The target is the DUF551 domain-containing protein from *Janthinobacterium*, and the binder is a nanobody.

Target sequence: MSKLIEWAPVVRDTNGSYVHPDLPAIDDGDVENVKKWLQSHGLLMQMVWMKSDAPAMFDSHGDGDPCAIAAWQPAPPAGDDWFLLALHESEDGPVAWFARRAPVAQ

Starting nanobody: DVQLVESGGGSVQAGGSLRLSCAASGKTSYIHVMGWFRQAPGKEREGVAAGHRTLGTTYYADSVKGRFTVSLDNAENTVYLQMNSLKPEDTALYYCAASRNILLVSIREEKYDYWGQGTQVTVSS

Co-folded model of the target and the binder:
Amino acid sequence: MSKLIEWAPVVRDTNGSYVHPDLPAIDDGDVENVKKWLQSHGLLMQMVWMKSDAPAMFDSHGDGDPCAIAAWQPAPPAGDDWFLLALHESEDGPVAWFARRAPVAQ
Amino acid sequence: DVQLVESGGGSVQAGGSLRLSCAASGKTSYIHVMGWFRQAPGKEREGVAAGHRTLGTTYYADSVKGRFTVSLDNAENTVYLQMNSLKPEDTALYYCAASRNILLVSIREEKYDYWGQGTQVTVSS
């Protein structure tokens, strides 16, 4: 039985990272496959980057500083019903992944 | 960048135990999964065990399930491999590896970005 991915409580680890508990069960290591899977289940995904969301924090954080992720509270994208899928450091900077249900075509 | 340093290898008789350690240094906030691989003489390197630093979930090769335990100390950026009930076929050079991919749920070598130099484990009959 496929598990519907929906909002879950956000519990960040000691480095400030978060992964939605159902997300790793979808795919082994490919973001585009995760996007396709989410779309097949009526979900949209958007990324929010610290550089855009909190540029002052990004500038002061420095590359690879573990404290910056823990302090960051990313704003959801515009619209309703976004929930966090993941939040982590990446080689392009800190990033958060948000999902929401796709609008019904009626 | 990230550096991985293994320790704890050595020689032991069959049925014995060893504990391997791997400490990560550098830009460790990029690392989301840490794991262990091994290469016996004349064989291809194979995945042994891995742990997800954020979820705490673990993955094992069938050949080591029930005998080996992977564990993580995220505060020290260290992964351990507790090896019990060792057999001569466990003799290999054991490598620590790490992945930047927060979605990784396997011990497939091509998914890992950083590698240690290896530590020798020898199990005599």
């Amino acid at each position: 039985m496929s598990k519907l991915i929906e909002w879950a409580p956000v519990v960040r680890d000691t480095n400030g990272s978060y992964v939605h508990p159902d997300l790793p069960a979808i795919d082994d290591g490919d973001v585009e496959n995760v996007k396709k899977w989410l779309q097949s289940h009526g979900l949209l995904m958007q990324m929010v980057w610290m550089k855009s969301d909190a540029p002052a924090m990004f500038d002061s954080h420095g590359d690879g500083d573990p404290c910056a992720i823990a302090a960051w509270q990313p704003a959801p994208p515009a619209g309703d019903d976004w929930f966090l899928l993941a939040l982590h450091e990446s080689e392009d900077g800190p990033v958060a992944w948000f999902a929401r249900r796709a609008p019904v075509a009626q | 960048d990230v550096q991985l340093v293994e320790s704890g290898g050595g020689s032991v008789q069959a049925g014995g135990s060893l504990r391997l350690s791997c400490a990560a240094s550098g830009k460790t906030s990029y690392i989301h999964v840490m794991g262990w691989f091994r290469q016996a003489p004349g064989k291809e390197r194979e995945g042994v065990a891995a742990g997800h630093r954020t979820l705490g979930t673990t993955y094992y090769a069938d050949s080591v399930k029930g005998r080996f335990t992977v564990s993580l100390d995220n505060a020290e950026n260290t992964v351990y491999l507790q090896m019990n009930s060792l057999k001569p076929e466990d003799t290999a050079l054991y490598y620590c590896a790490a992945s930047r991919n927060i979605l990784l749920v396997s011990i497939r070598e091509e998914k890992y970005d950083y590698w240690g130099q290896g530590t020798q484990v020898t199990v005599s009959s």

Every structure and outcome described here is a model's prediction, and no experiment has tested any of them.

### 1. Ser29 and Tyr30

Problem: Residues are numbered sequentially along each chain. The reference is the best design so far, here the starting nanobody; a mutant replaces it only if predicted binding improves. In CDR1, binder Ser29 packs against target Glu89, and binder Tyr30 against target Glu89 and Glu91. What does S29P + Y30F do?

Solution: Predicted binding is unchanged, so the reference stays. Pro29 makes only light contact with target Asn15 and Glu89, while Phe30 keeps Glu89 but loses Glu91. The hydroxyl groups removed here are perhaps not essential.

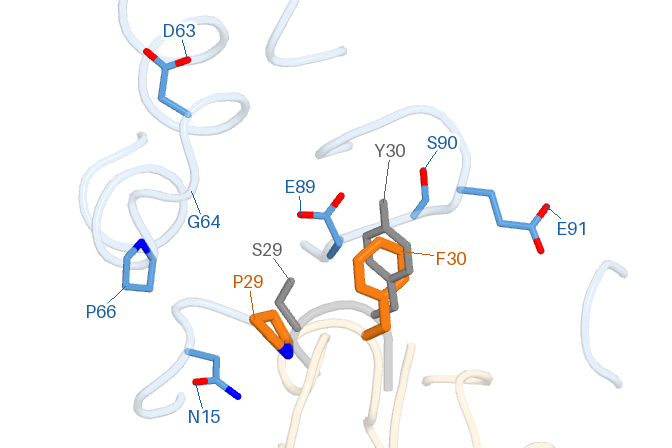
S29P + Y30F, with the old side chains in gray, the new ones in orange and target residues, including Glu89 and Glu91, in blue. Dashes in these pictures mark polar contacts in a single prediction; the text follows the consensus of the predictions, so the two can differ.

### 2. Thr54 and Leu55

Problem: In CDR2, binder Thr54 hydrogen-bonds to target Asp13 and packs on Asp13, Ser17, Tyr18 and Val19. Its neighbor Leu55 rests on target Val19 and Pro24. How does T54V + L55R fare?

Solution: The pair is predicted to be helpful, and both swaps enter the reference. Val54 gives up Asp13 but keeps the other three contacts. Arg55 stays on Val19, and its side chain hydrogen-bonds to the backbone of target Leu23. That new bond, which leucine cannot make, may contribute, though the pair is not separated.

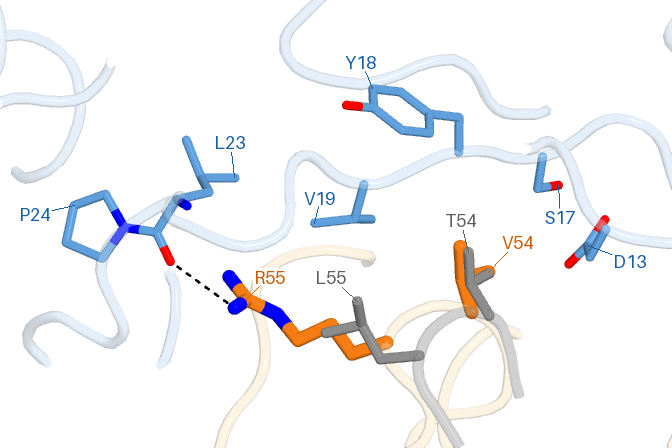
T54V + L55R beside target Asp13, Ser17, Tyr18, Val19, Leu23 and Pro24.

### 3. Tyr30 and Leu104

Problem: Binder Tyr30 now packs on target Glu89, and Leu104 in CDR3 lightly touches target Asp28. What follows from Y30D + L104M?

Solution: This mutant is strongly disfavored by the calculation. Neither new side chain is placed with confidence, so there are no contacts to interpret. Asp30 would bring negative charge towards an acidic patch of the target, a likely source of repulsion.

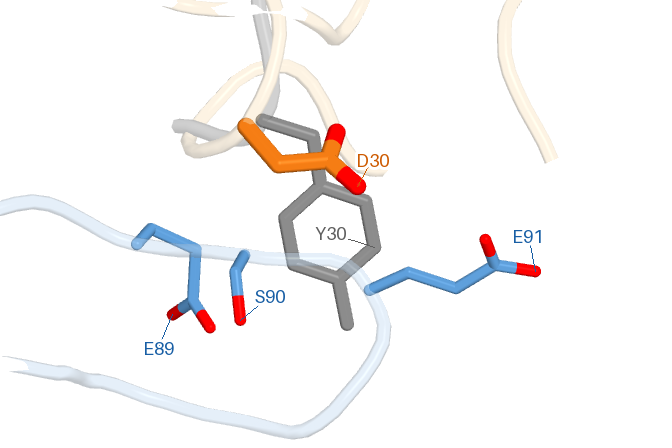
Y30D near target Glu89, Ser90 and Glu91.

### 4. His32 and Ser106

Problem: The side chain of binder His32, in CDR1, hydrogen-bonds to the backbone of target Glu89. In CDR3, binder Ser106 hydrogen-bonds to target Asp28. Does H32Y + S106T suit the site?

Solution: Predicted binding is reduced. The whole pose shifts: Tyr32 leaves Glu89 and hydrogen-bonds to target Asp13, Asn15 and Ser17, while Thr106 packs on Asp28 without the hydrogen bond. Binder Val54 also loses target Ser17 and Tyr18. The new polar contacts apparently do not repay what the shift costs.

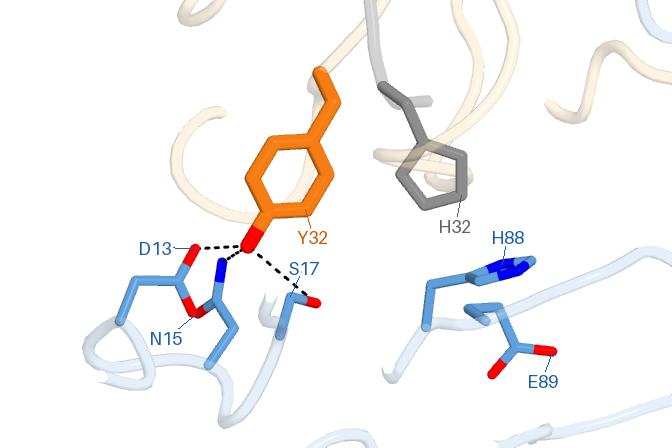
H32Y with target Asp13, Asn15, Ser17, His88 and Glu89.

### 5. His32 and Leu103

Problem: Binder His32 holds the backbone of target Glu89, as before. Binder Leu103, in CDR3, packs on target Gly29, Val31, Val34 and Trp97. What happens with H32Y + L103Q?

Solution: The modelled interaction gets weaker. Tyr32 keeps the hydrogen bond to Glu89 and adds packing on target His88, but Gln103 retains only Gly29. A polar side chain is probably a poor match for the greasy surface that leucine covers.

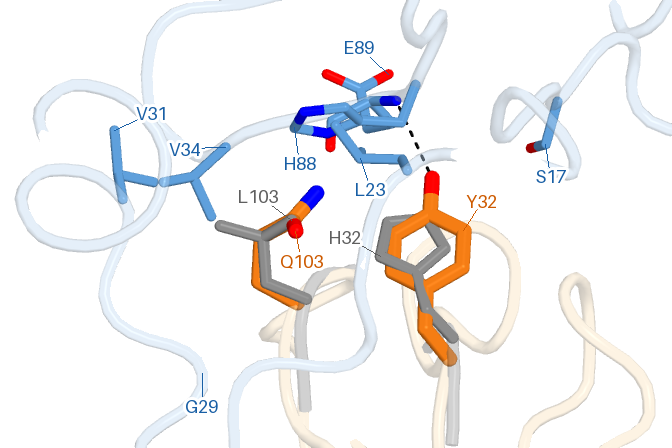
H32Y + L103Q with target residues including Gly29, Val31, Val34, His88 and Glu89.

### 6. Val105 and Ser106

Problem: Two CDR3 neighbors change together. Binder Val105 packs on target Ala25, and binder Ser106 hydrogen-bonds to target Asp28. Is V105L + S106T an advantage?

Solution: No, this mutant is predicted to be harmful. Leu105 only grazes Ala25, and Thr106 hydrogen-bonds to target Asp27 instead of Asp28. Binder Arg55 meanwhile gains a hydrogen bond to the backbone of target Pro24. With gains and losses so mixed, the contacts do not explain the result.

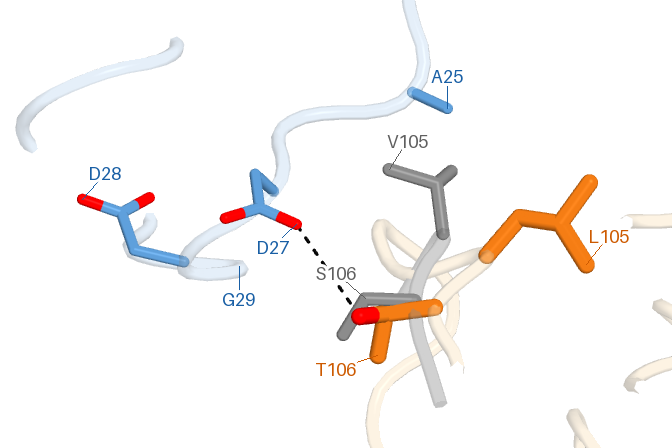
V105L + S106T near target Ala25, Asp27, Asp28 and Gly29.

### 7. Arg55 and Ser106

Problem: Binder Arg55 packs on target Val19 and hydrogen-bonds to the backbone of Leu23; binder Ser106 still bonds to target Asp28. What does R55L + S106D change?

Solution: Predicted binding is reduced. Leu55 keeps Val19 but cannot form the hydrogen bond, and Asp106 sits close to target Asp27, negative beside negative. Either effect could contribute, and the paired test leaves their shares unknown.

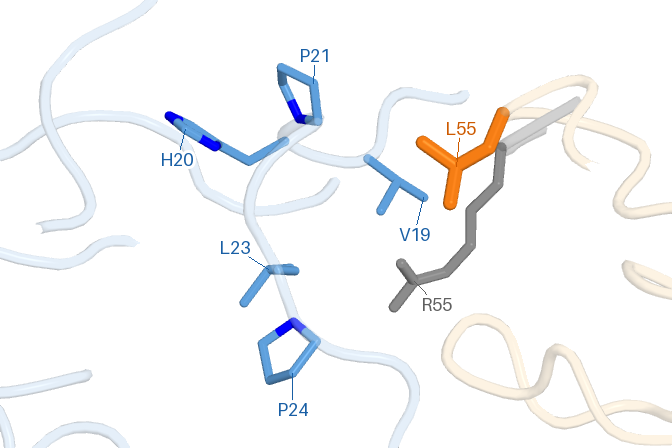
R55L with target Val19, His20, Pro21, Leu23 and Pro24.

### 8. Arg53 and Leu104

Problem: Both residues touch the target only lightly: binder Arg53, in CDR2, meets target Asp13 and Asn15, and binder Leu104 meets Asp28. Can the design absorb R53P + L104F?

Solution: The calculation disfavors this mutant heavily. Neither Pro53 nor Phe104 is confidently positioned, so the contacts offer no explanation. Losing a positive charge near acidic Asp13 may play a part.

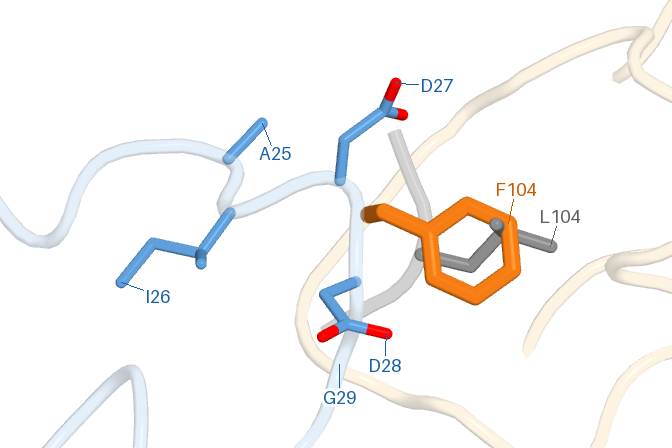
L104F with target Ala25, Ile26, Asp27, Asp28 and Gly29.

### 9. Leu103 and Arg108

Problem: Binder Leu103 covers target Gly29, Val31, Val34 and Trp97, while binder Arg108, also in CDR3, forms a salt bridge with target Asp28. What is the effect of L103N + R108N?

Solution: The mutant is predicted to be harmful. Asn103 hydrogen-bonds to the backbone of Gly29 and still packs on Gly29 and Trp97, but it loses both valines. Asn108 has no steady contact, so the salt bridge is gone. Less greasy packing and a lost charge pair both plausibly count against it.

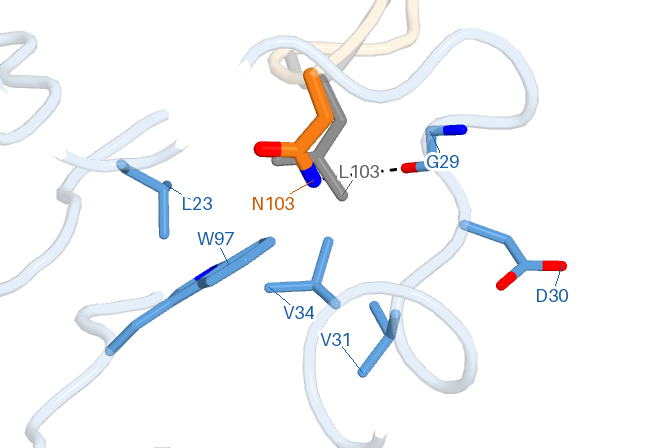
L103N with target residues including Gly29, Val31, Val34 and Trp97.

### 10. Asn101

Problem: A single swap, N101S, shortens a CDR3 side chain. Binder Asn101 has only light contact with target Asp28 and Gly29. What does the smaller residue do?

Solution: Predicted binding is improved, and Ser101 joins the reference. Its side chain hydrogen-bonds to Asp28, and the backbones of binder Ile102 and Leu103 now bond to Asp28 too. Leu103 gains target Ile26 while giving up Gly29 and Val31. A smaller residue may let the loop settle better against Asp28.

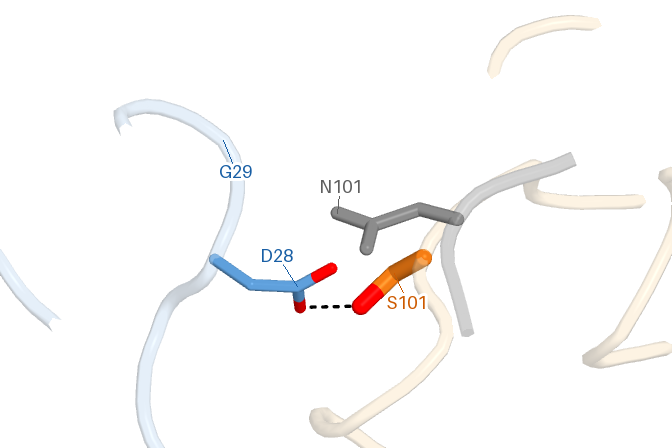
N101S beside target Asp28 and Gly29.

### 11. Val105

Problem: V105L returns, this time alone. Binder Val105 now makes only faint contact with target Ala25. Does a larger greasy side chain matter here?

Solution: The swap is predicted to be harmless, with no gain, and the reference keeps valine. Leu105 touches Ala25 as faintly as before, although binder Leu103 picks up target Leu23. Extra bulk probably has little to pack against at this position.

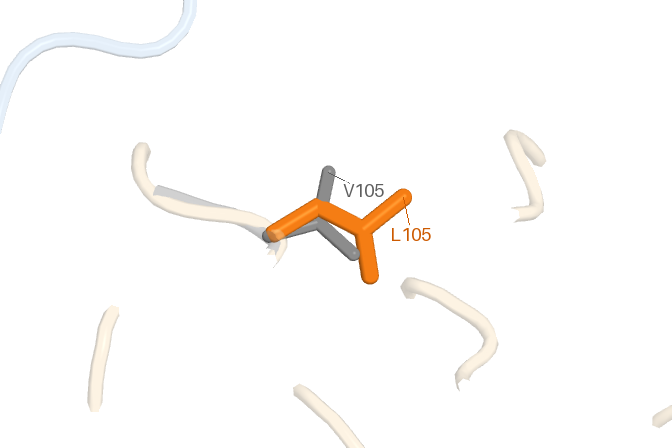
V105L, where no target residue is close enough to be drawn.

### 12. Tyr30 and Val33

Problem: Binder Tyr30 now packs on target Glu89, Ser90 and Glu91. Binder Val33, also in CDR1, has no steady contact with the target. What comes of Y30I + V33L?

Solution: The pair is favored by the calculation, and both swaps are carried forward. Ile30 keeps Ser90 and Glu91 but not Glu89, and Leu33 still makes no steady contact. Binder Leu103 gains target Leu23, while Ser101 loses its hydrogen bond to Asp28. These modest changes do not clearly explain the gain, but an aromatic ring seems unnecessary at position 30.

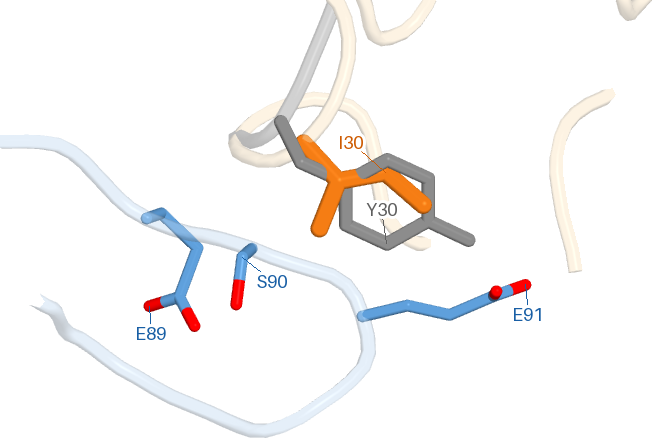
Y30I with target Glu89, Ser90 and Glu91.

### 13. Ser101 and Tyr114

Problem: Binder Ser101 lightly touches target Asp28 and Gly29, and binder Tyr114, late in CDR3, brushes target Glu91. How does S101Q + Y114E perform?

Solution: The modelled interaction gets much weaker. Gln101 hydrogen-bonds to the backbone of Gly29, but the backbones of binder Ile102 and Leu103 lose their bonds to Asp28. Glu114 has no steady contact. The larger residue at 101 may disturb the loop, though Y114E could share the blame.

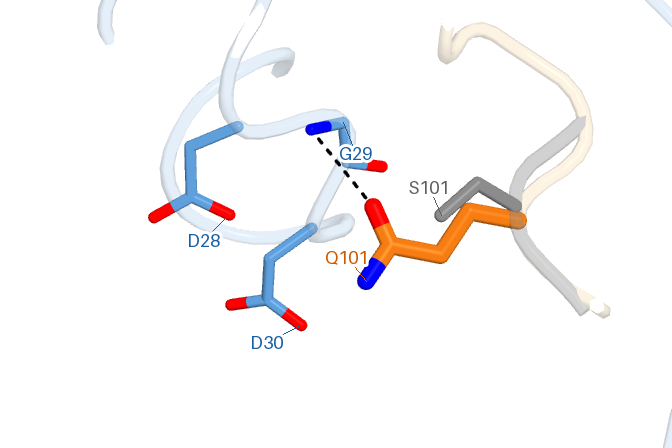
S101Q with target Asp28, Gly29 and Asp30.

### 14. Arg55 and Tyr114

Problem: Binder Arg55 packs on target Val19, and its side chain now hydrogen-bonds to the backbones of both Leu23 and Pro24. Binder Tyr114 still brushes target Glu91. Does R55K + Y114L preserve binding?

Solution: Far from it: predicted binding is greatly reduced. Lys55 stays on Val19 but loses both hydrogen bonds, and Leu114 makes no steady contact. Positive charge alone perhaps cannot replace arginine's hydrogen bonding, although the two swaps are not separated.

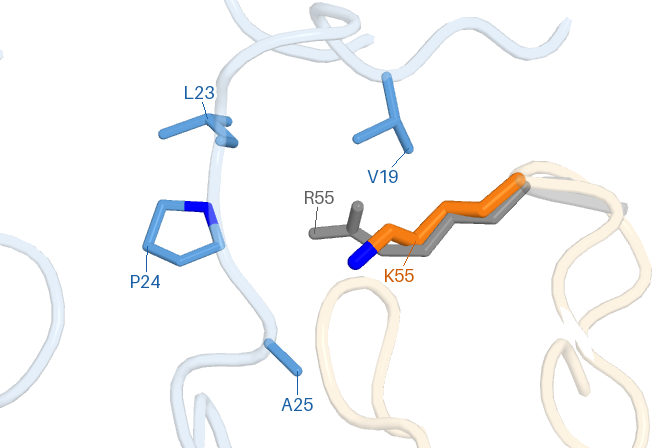
R55K with target Val19, Leu23, Pro24 and Ala25.

### 15. Arg53 and Arg100

Problem: Binder Arg53 sits lightly near target Asp13. Binder Arg100, in CDR3, packs on target Glu91 and forms a salt bridge with it. What does R53E + R100F do?

Solution: This mutant is disfavored. Glu53 hydrogen-bonds to target Asn15 but also places a negative charge near Asp13. Phe100 still packs on Glu91, without the salt bridge. Removing two positive charges from an acidic surroundings is a plausible cause.

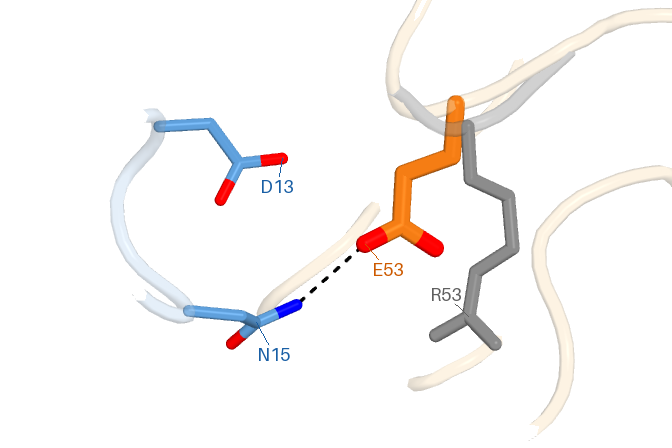
R53E near target Asp13 and Asn15.

### 16. Ser101 and Leu103

Problem: Binder Leu103 packs on target Leu23, Ile26, Asp28, Val34 and Trp97, and its backbone bonds to Asp28. Binder Ser101 lies lightly against Asp28 and Gly29. What does S101L + L103K bring?

Solution: It is predicted to be very harmful. Neither new side chain has a confident position. Lysine's charge is likely a poor fit among the greasy residues around Leu103, but the contribution of S101L remains unknown.

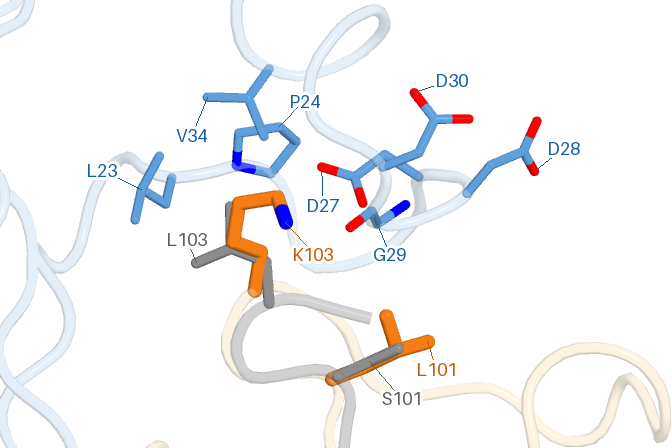
S101L + L103K with target residues including Leu23, Asp28, Gly29 and Val34.

### 17. Leu103 and Lys111

Problem: Binder Leu103 has the same contacts as before, and binder Lys111, in CDR3, forms a salt bridge with target Asp27. How does L103Y + K111N compare?

Solution: Predicted binding drops sharply. Tyr103 keeps Leu23, Ile26, Val34 and Trp97, but the backbone bonds from binder residues 102, 103 and 104 to Asp28 disappear. Asn111 replaces the salt bridge with a hydrogen bond to the backbone of Asp27. The lost charge pair may matter, as may tyrosine's extra size.

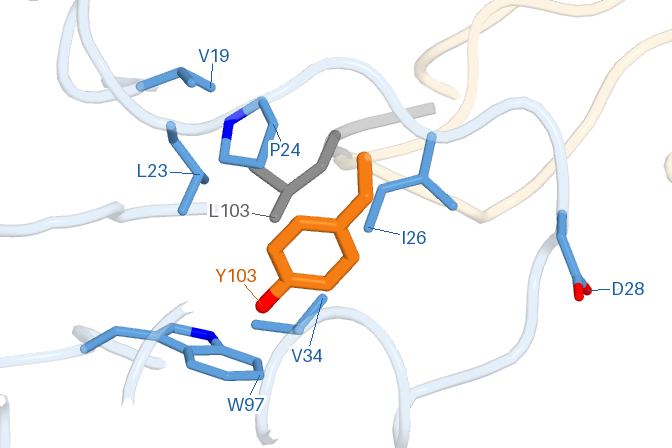
L103Y with target residues including Leu23, Ile26, Asp28, Val34 and Trp97.

### 18. Glu109

Problem: Binder Glu109, in CDR3, has no steady contact with the target. What does E109P do?

Solution: Predicted binding stays level, and the reference is retained. Pro109 makes no steady contact either, which fits a position that takes little part in the interface.

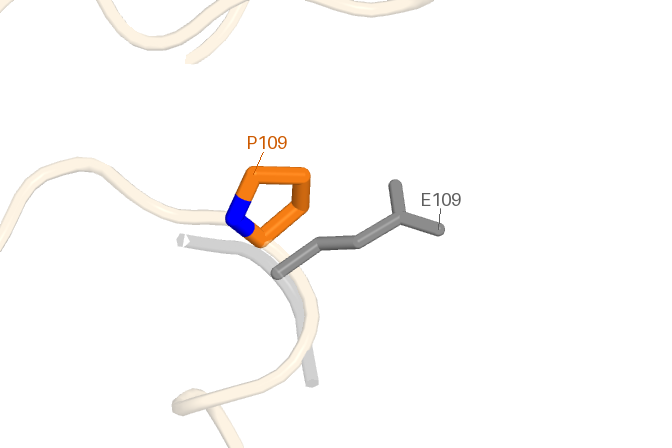
E109P, where no target residue is close enough to be drawn.

### The final design

The best design carries Y30I, V33L, T54V, L55R and N101S. It is predicted to bind far better than the starting nanobody, with moderate confidence in the modelled interface.

Final sequence: DVQLVESGGGSVQAGGSLRLSCAASGKTSIIHLMGWFRQAPGKEREGVAAGHRVRGTTYYADSVKGRFTVSLDNAENTVYLQMNSLKPEDTALYYCAASRSILLVSIREEKYDYWGQGTQVTVSS

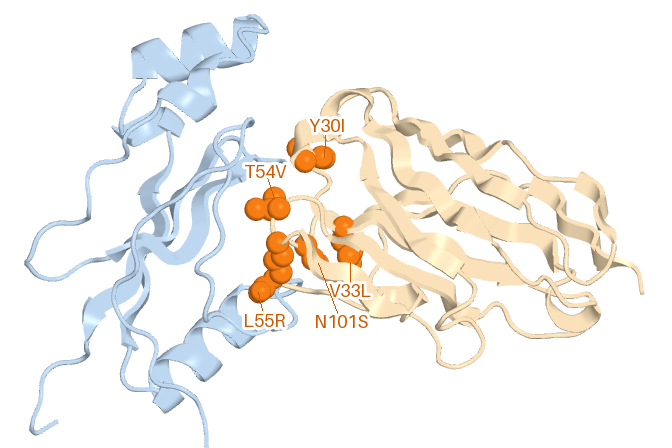
The whole final complex, with the target in pale blue, the binder in pale orange and the side chains that differ from the start as orange spheres.

### What this target wants from a binder

The predictions favor a greasy anchor at binder position 103, set among target Leu23, Ile26, Val34 and Trp97. Leucine is the best residue tried; glutamine, asparagine, lysine and tyrosine all appear in weaker mutants, though always beside another swap. Position 101 favors small serine, whose benefit over asparagine is shown alone.

Around this anchor, the target is acidic. The predictions favor keeping Arg100 near target Glu91 and Lys111 near Asp27, and avoiding new negative charge at positions 30, 53 and 106. In CDR2, arginine at 55 looks better than leucine or lysine, probably because it hydrogen-bonds to the target's backbone, and valine at 54 accompanies it well. His32 is best left alone, since both mutants with tyrosine there do worse. Position 30 accepts phenylalanine or isoleucine.

Positions 105 and 109 offer little: the single swaps tried there change nothing. Most other lessons come from paired swaps, so they are leads to test one at a time.